Designing a Minibinder for a Bacterial Acyltransferase

The target is a bacterial acyltransferase, or possibly one domain of it, with this sequence: MKVSPIRKNAKLRPWLWPIRLIGKFWKSPIPPGLWIVNKFFQSVLDINNDIPWMVHFTSRVTGNIEIGENVWKSFAISGGCYIQGINGVKIGDNTIFGPGVKIISANHSKGNIEFHENGKSIVIGKNCWIGANVTILPEVQLGDNVVVAANSVVTKSCSSNLIIGGIPAKILKENR

The site is a largely hydrophobic surface made of helices and nearby loops. An 80-residue minibinder meets it with two helices, starting from this sequence: DQQLRMYIRLTKTLIRHMKGYKRQEERRLRRLEAEYEATGSEELARKVNRSEDIVEGFEAVIEVLRIELRNSQRQLAAAQ

The two are predicted to dock like this:
């Protein structure tokens, strides 16, 4: 069965309604203006539309992503992210991440860019804070309560309760 | 007041971004229109129609954001 052709005007009308009430009855943790833009990109332009939670309109999210409680807020608010879950990405409860974060679960195979290397999923534990512009490479496992300093490149797994940073990221101290 | 000022700044930024995206799609629309006029292709006609709808979509989003901005600015002025 063919997908319906693009309707003239129809897709854009329902979300314009009731503009005057947004400010008075707004209950979402996402600012109303950002919510409107994210919804337009995801629902109308079909960008990140296979993800069942709100994603910032400047970010790209693909593949198998599993998230815990409250993690969706970072997806909605933090722009410029690239999160690729071909081999799987799991992010535990209450972890937050900043803008510009790259989480890359699979690299392209050598010699053929149409295939990706198999590997373990990326796992980020509970209550982590991933700083802005951090890159997390394939197979990285982070424990709970880990802070990754902004602009770091995480190439290796680390246990819980650490602050790590740098390029490549190294243990800086314990995180109480 | 501080959260409201931040929201106003965000809304202004979103308007600026949406205007940029609208201009980008308007350029794409003009290219598609020229190709359609040259070929008469039904496939290009559908692409032109979708691009026109997307431009209208950005304009609608910009208008909603302008209303939000005016309401927020009025709310901030009332709190002063």

On the target, Leu16, Ile19, Arg20 and Ile22 line one helical stretch. The loop residue Pro31 leads into another, which carries Pro32, Gly33, Ile36, Val37, Phe40, Phe41 and Leu45, while Phe57 lies in a later loop.

Each candidate is compared with the parent sequence, meaning the best design up to that point. All structures and outcomes here come from computational predictions of the interface, not from measurements.

Is binding to the target worse or better with R74E?

Prediction: Better. Neither arginine nor glutamate at this position on binder helix 2 keeps hold of the target, so contacts do not explain the gain. The charge reversal may suit a target rich in lysine and arginine. R74E is carried forward.

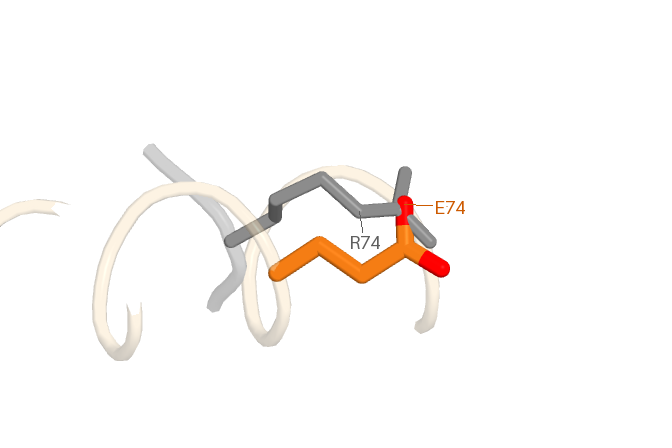
R74E, with the old side chain gray and the new one orange; target residues are blue in close-ups, but none is near enough to appear here. Each close-up shows one of several predicted models, with close polar atoms joined by dashes; a bond that most other predictions lack is treated as absent in the text.

Is the E68F candidate a gain, a loss or neutral for binding?

Prediction: Gain. Glu68, on binder helix 2, has no regular partner, whereas Phe68 nestles against the target's Ile19, Ile22, Pro32, Gly33 and Ile36. A nonpolar side chain probably suits this patch better than a carboxylate, which is costly to strip of water.

The binder also shifts, bringing its Phe58 against target Leu45. Its Tyr7 loses a hydrogen bond to the target's Gly33 backbone, and its Tyr36 and Val64 leave target Val3 and Ile19, respectively. E68F joins the parent sequence.

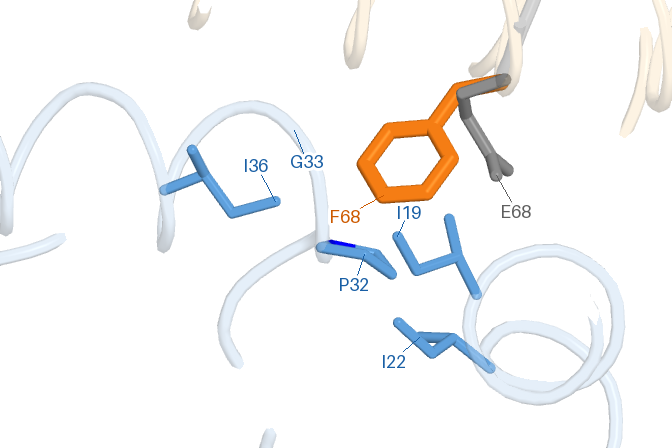
E68F among target Ile19, Ile22, Pro32, Gly33 and Ile36, with the old binder laid onto the new pose.

What does A60Q do to complex formation?

Prediction: Complex formation is essentially unaffected. In the parent sequence, Ala60 on helix 2 makes no lasting contact. The longer glutamine reaches target Leu16, and a shift returns binder Val64 to target Ile19, yet these additions bring no evident benefit. Alanine stays.

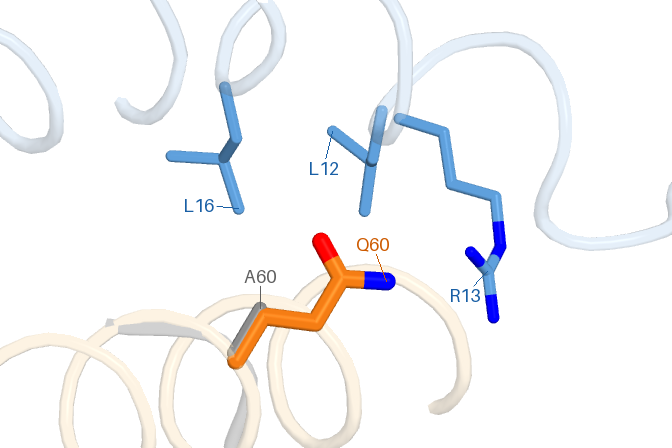
A60Q near target Leu12, Arg13 and Leu16, with the old binder laid onto the new pose.

Does I67M make binding worse or better?

Prediction: Neither; about unchanged. Ile67 on binder helix 2 rests against target Leu16, while the more flexible methionine only grazes target Ile19 in a shifted pose. This suggests that the Leu16 contact matters little. The change is not kept.

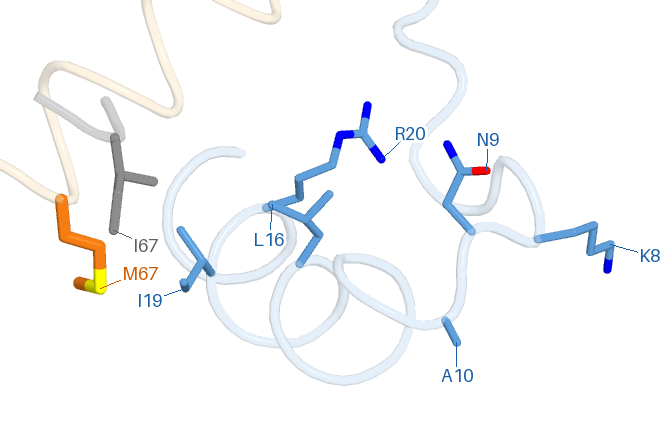
I67M with nearby target residues, including Leu16, Ile19 and Arg20.

Would you label L65S/N71D a gain, a loss or neutral?

Prediction: A large loss. On helix 2 of the parent sequence, Leu65 covers the target's Gly33 and Val37, and Asn71 lies against target Arg20. The candidate cannot be placed reliably, so its contacts are unknown. A small, polar serine could leave hydrophobic surface uncovered, and aspartate adds a charge at the interface, but their effects cannot be separated. Both are dropped.

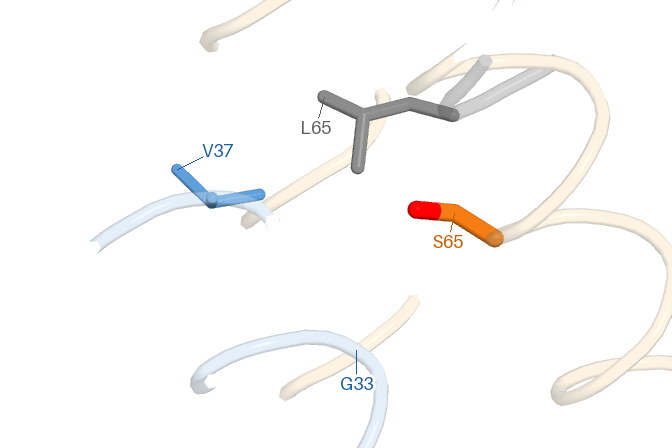
L65S beside target Gly33 and Val37.

How does complex formation respond to M18Y/E63D?

Prediction: It is strongly disfavoured. Met18 on binder helix 1 fits among target Val37, Phe41 and Phe57, while Glu63 on helix 2 only brushes target Lys8. No trustworthy pose emerges for the candidate. A rigid tyrosine ring may not fit where methionine can bend, although the shorter acid at position 63 could also contribute. The parent sequence stands.

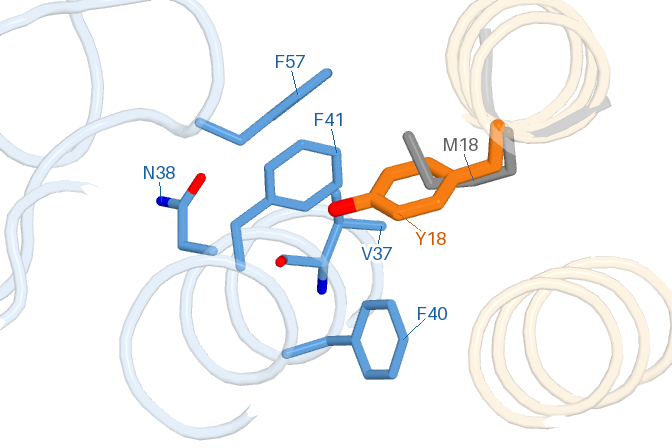
M18Y laid onto the earlier pose, near target residues including Val37, Phe41 and Phe57.

Is binding worse or better with Y7F/F58H?

Prediction: Far worse. Before the changes, Tyr7 on binder helix 1 leans on target Pro31, and Phe58 on helix 2 sits against target Phe40, Phe41 and Leu45. Afterwards the binder's placement is uncertain. Putting polar histidine into that oily cluster seems more disruptive than removing a hydroxyl, but this pair alone cannot assign the cause. Neither change is kept.

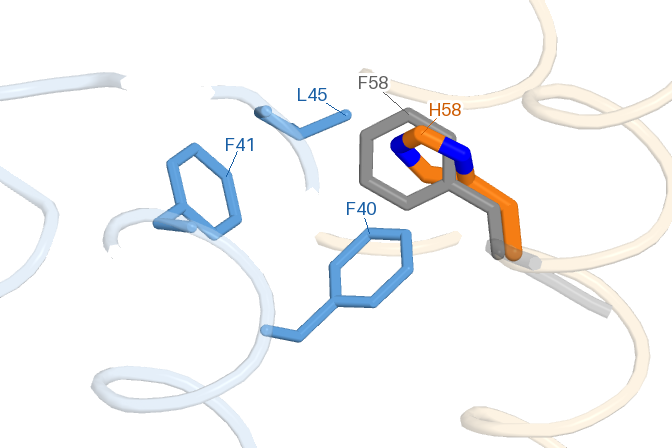
F58H laid onto the earlier pose, with target Phe40, Phe41 and Leu45.

Does Y21L count as a gain, a loss or neutral for binding?

Prediction: A large loss. Tyr21 on binder helix 1 spans the target's Phe41 and Phe57, whereas leucine reaches only Phe41. The binder moves, its Phe58 losing target Leu45 as its Val64 gains target Ile19. Hydrophobicity alone appears insufficient here, and the reach and flat face of a ring may be what engages both phenylalanines. Tyrosine stays.

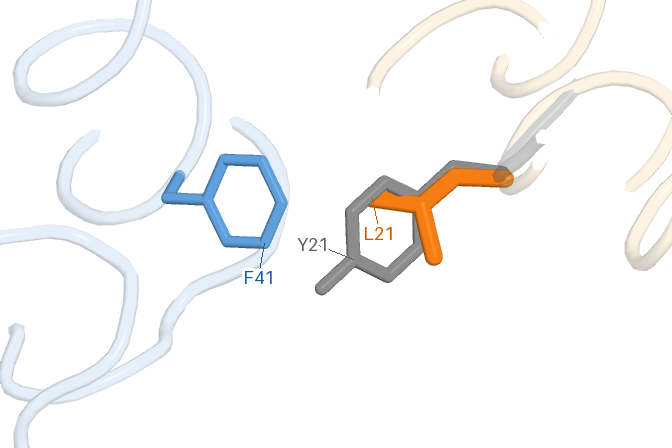
Y21L beside target Phe41, with the old binder laid onto the new pose.

What outcome do you expect for complex formation with F68Y?

Prediction: Complex formation is disfavoured. Binder Tyr68 retains target Pro32 but gives up Ile19, Ile22, Gly33 and Ile36. In the altered pose, binder Tyr36, Asn49 and Val64 meet target Met1, Arg7 and Ile19, respectively, without making up the difference. The added hydroxyl is plausibly too polar or too bulky for this patch. Phenylalanine stays.

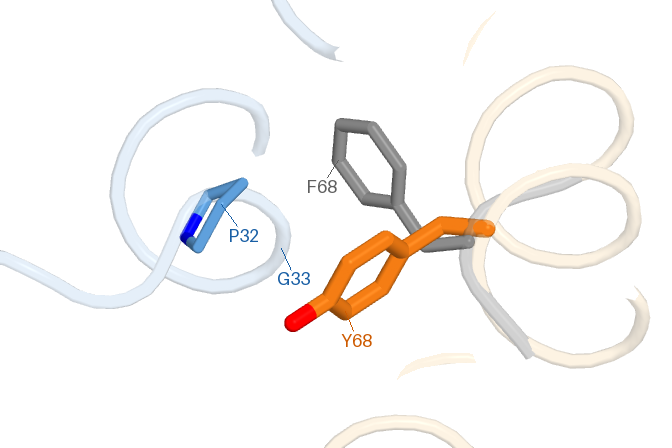
F68Y beside target Pro32 and Gly33, with the old binder laid onto the new pose.

With T11D/H17Q, is binding worse or better?

Prediction: Better. Both changes lie on binder helix 1. Thr11 has no consistent contact and Asp11 just skims target Gly33, while the packing of His17 against target Phe57 fades to a light touch with glutamine. The binder resettles, placing its Met6 on target Pro31 and its Val64 on target Ile19. The gain may come from that repositioning or from the extra negative charge, and neither change can be credited alone. Both enter the parent sequence.

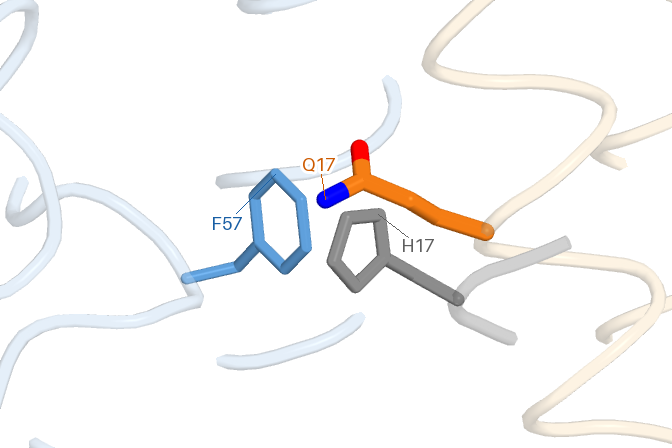
H17Q next to target Phe57.

Is N49M a gain, a loss or neutral?

Prediction: Neutral. Asn49 on binder helix 2 makes only glancing contact with target Lys2, and methionine finds no stable partner. A hydrophobic side chain presumably earns nothing where it has no surface to cover. Asparagine stays.

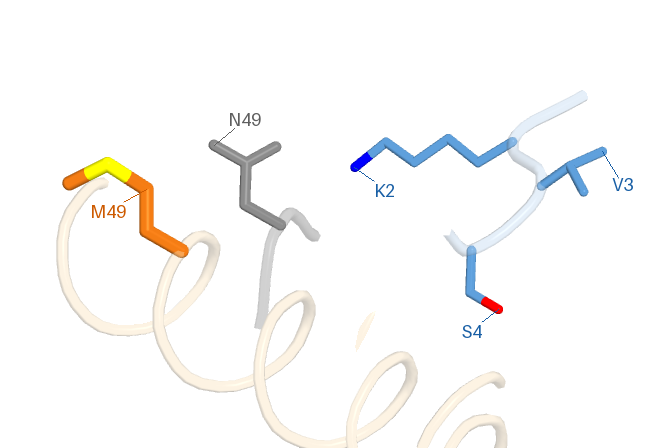
N49M near target Lys2, Val3 and Ser4.

How does Y7F on its own affect complex formation?

Prediction: It leaves complex formation about the same. Either ring at binder position 7 lies against target Pro31 and Pro32, so the hydroxyl looks dispensable. Binder Met6 leaves target Pro31, and binder Asn71 loses a hydrogen bond to the target's Arg20 backbone, at no clear cost. This points to F58H as the likelier problem in Y7F/F58H, although the parent sequence has since changed. Y7F is not adopted.

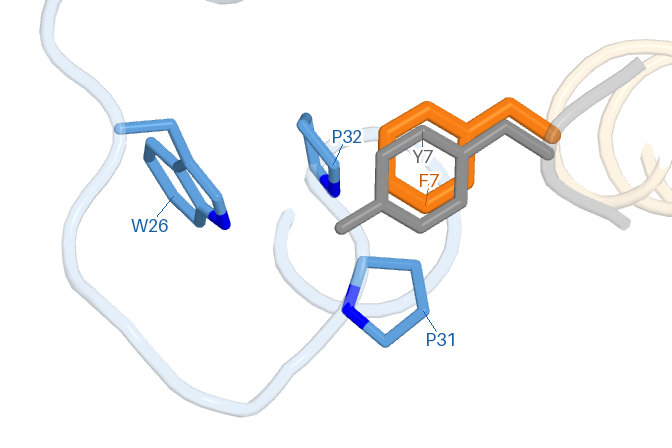
Y7F with target Trp26, Pro31 and Pro32.

Is binding to the target worse or better with F68V?

Prediction: Neither; about unchanged. Of the target residues that binder Phe68 covers, valine keeps only Pro32, and binder Met6 slips off target Pro31. Tyrosine at position 68 keeps that same lone contact yet fares worse against its own parent sequence, so lost contacts cannot be the whole explanation. Staying nonpolar may matter more than filling the patch. Phe68 remains.

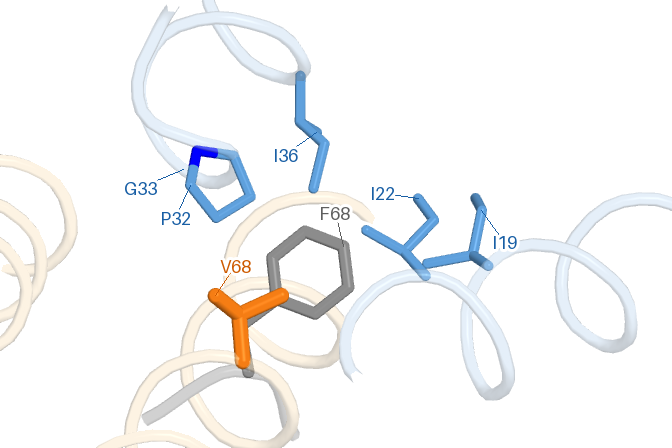
F68V among target Ile19, Ile22, Pro32, Gly33 and Ile36.

Which label fits M6W: gain, loss or neutral?

Prediction: Neutral. Methionine and tryptophan at this spot on binder helix 1 both rest on target Pro31, so the large ring finds no additional partner. Binder Phe68 also loses touch with target Ile22. Methionine is retained.

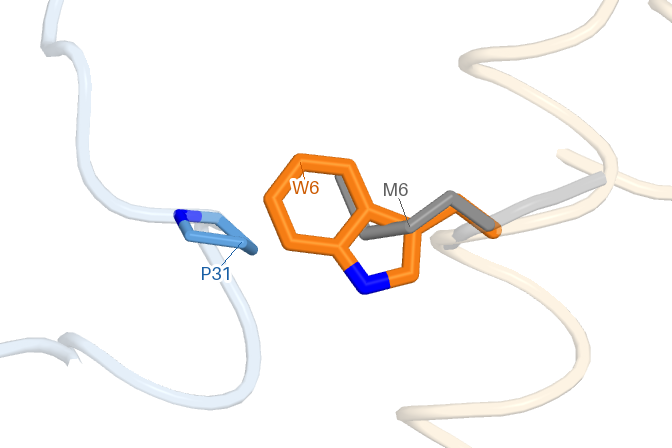
M6W beside target Pro31.

What happens to complex formation with F68L?

Prediction: It is essentially unaffected. Binder Leu68 keeps phenylalanine's contacts with target Ile19, Ile22 and Pro32, though not with Gly33 or Ile36. Together with valine, it suggests that this position needs no aromatic ring. The parent sequence is unchanged.

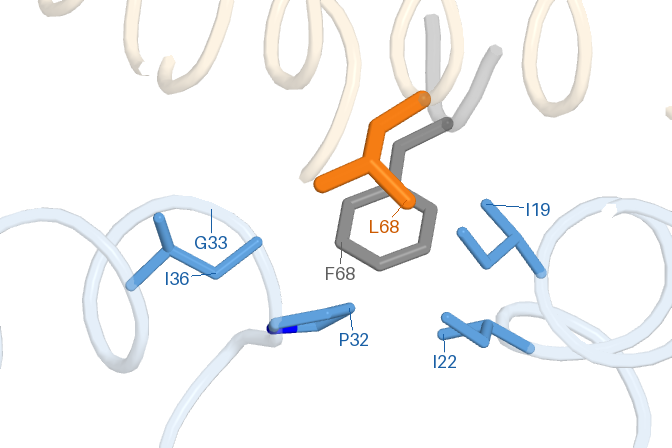
F68L among target Ile19, Ile22, Pro32, Gly33 and Ile36.

Does F58Y make binding worse or better?

Prediction: Neither; about the same. Binder Tyr58 keeps phenylalanine's hold on target Phe40 and Phe41 and adds Leu45, while binder Ile67 picks up target Ile19. Unlike histidine, tyrosine preserves the six-carbon ring, which may be why it is tolerated. The change is not carried forward.

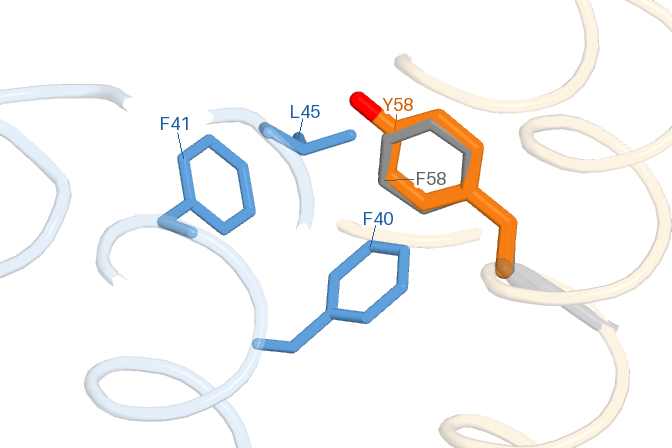
F58Y against target Phe40, Phe41 and Leu45.

The best design overall carries T11D/H17Q/E68F/R74E. It is predicted to bind far better than the starting design, with a confidently modelled interface. Its sequence is: DQQLRMYIRLDKTLIRQMKGYKRQEERRLRRLEAEYEATGSEELARKVNRSEDIVEGFEAVIEVLRIFLRNSQEQLAAAQ

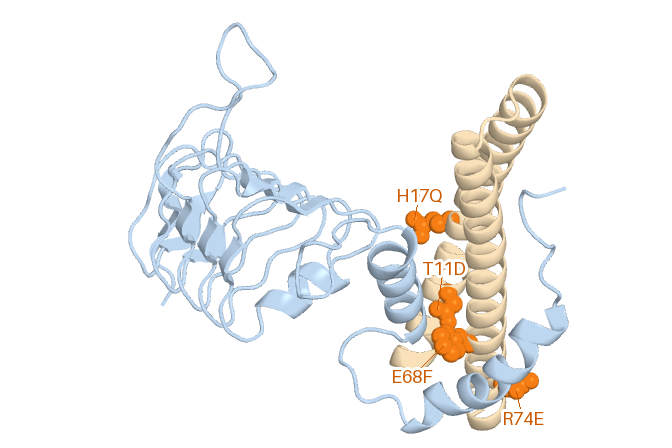
The whole final complex, with the target pale blue, the binder pale orange and the side chains that differ from the start as orange spheres.

For this target, the predictions favour a hydrophobic face shared between the binder's two helices. On helix 1, Leu14, flexible Met18 and aromatic Tyr21 together cover the target's Val37, Phe41 and Phe57, while tyrosine or phenylalanine at position 7 meets target Pro31 and Pro32. On helix 2, they favour phenylalanine or tyrosine at position 58 against target Phe40 and Phe41, Leu65 over target Gly33 and Val37, and phenylalanine, leucine or valine at position 68 beside target Pro32. Around this core, they prefer a binder with Glu74 and the pairing of Asp11 with Gln17, while larger side chains at positions 6, 49 and 60 add little.

The same predictions argue against glutamate or tyrosine at binder position 68 and against leucine at position 21. They also caution against tyrosine at 18, histidine at 58 and serine at 65, with less certainty because each appears only alongside a second change.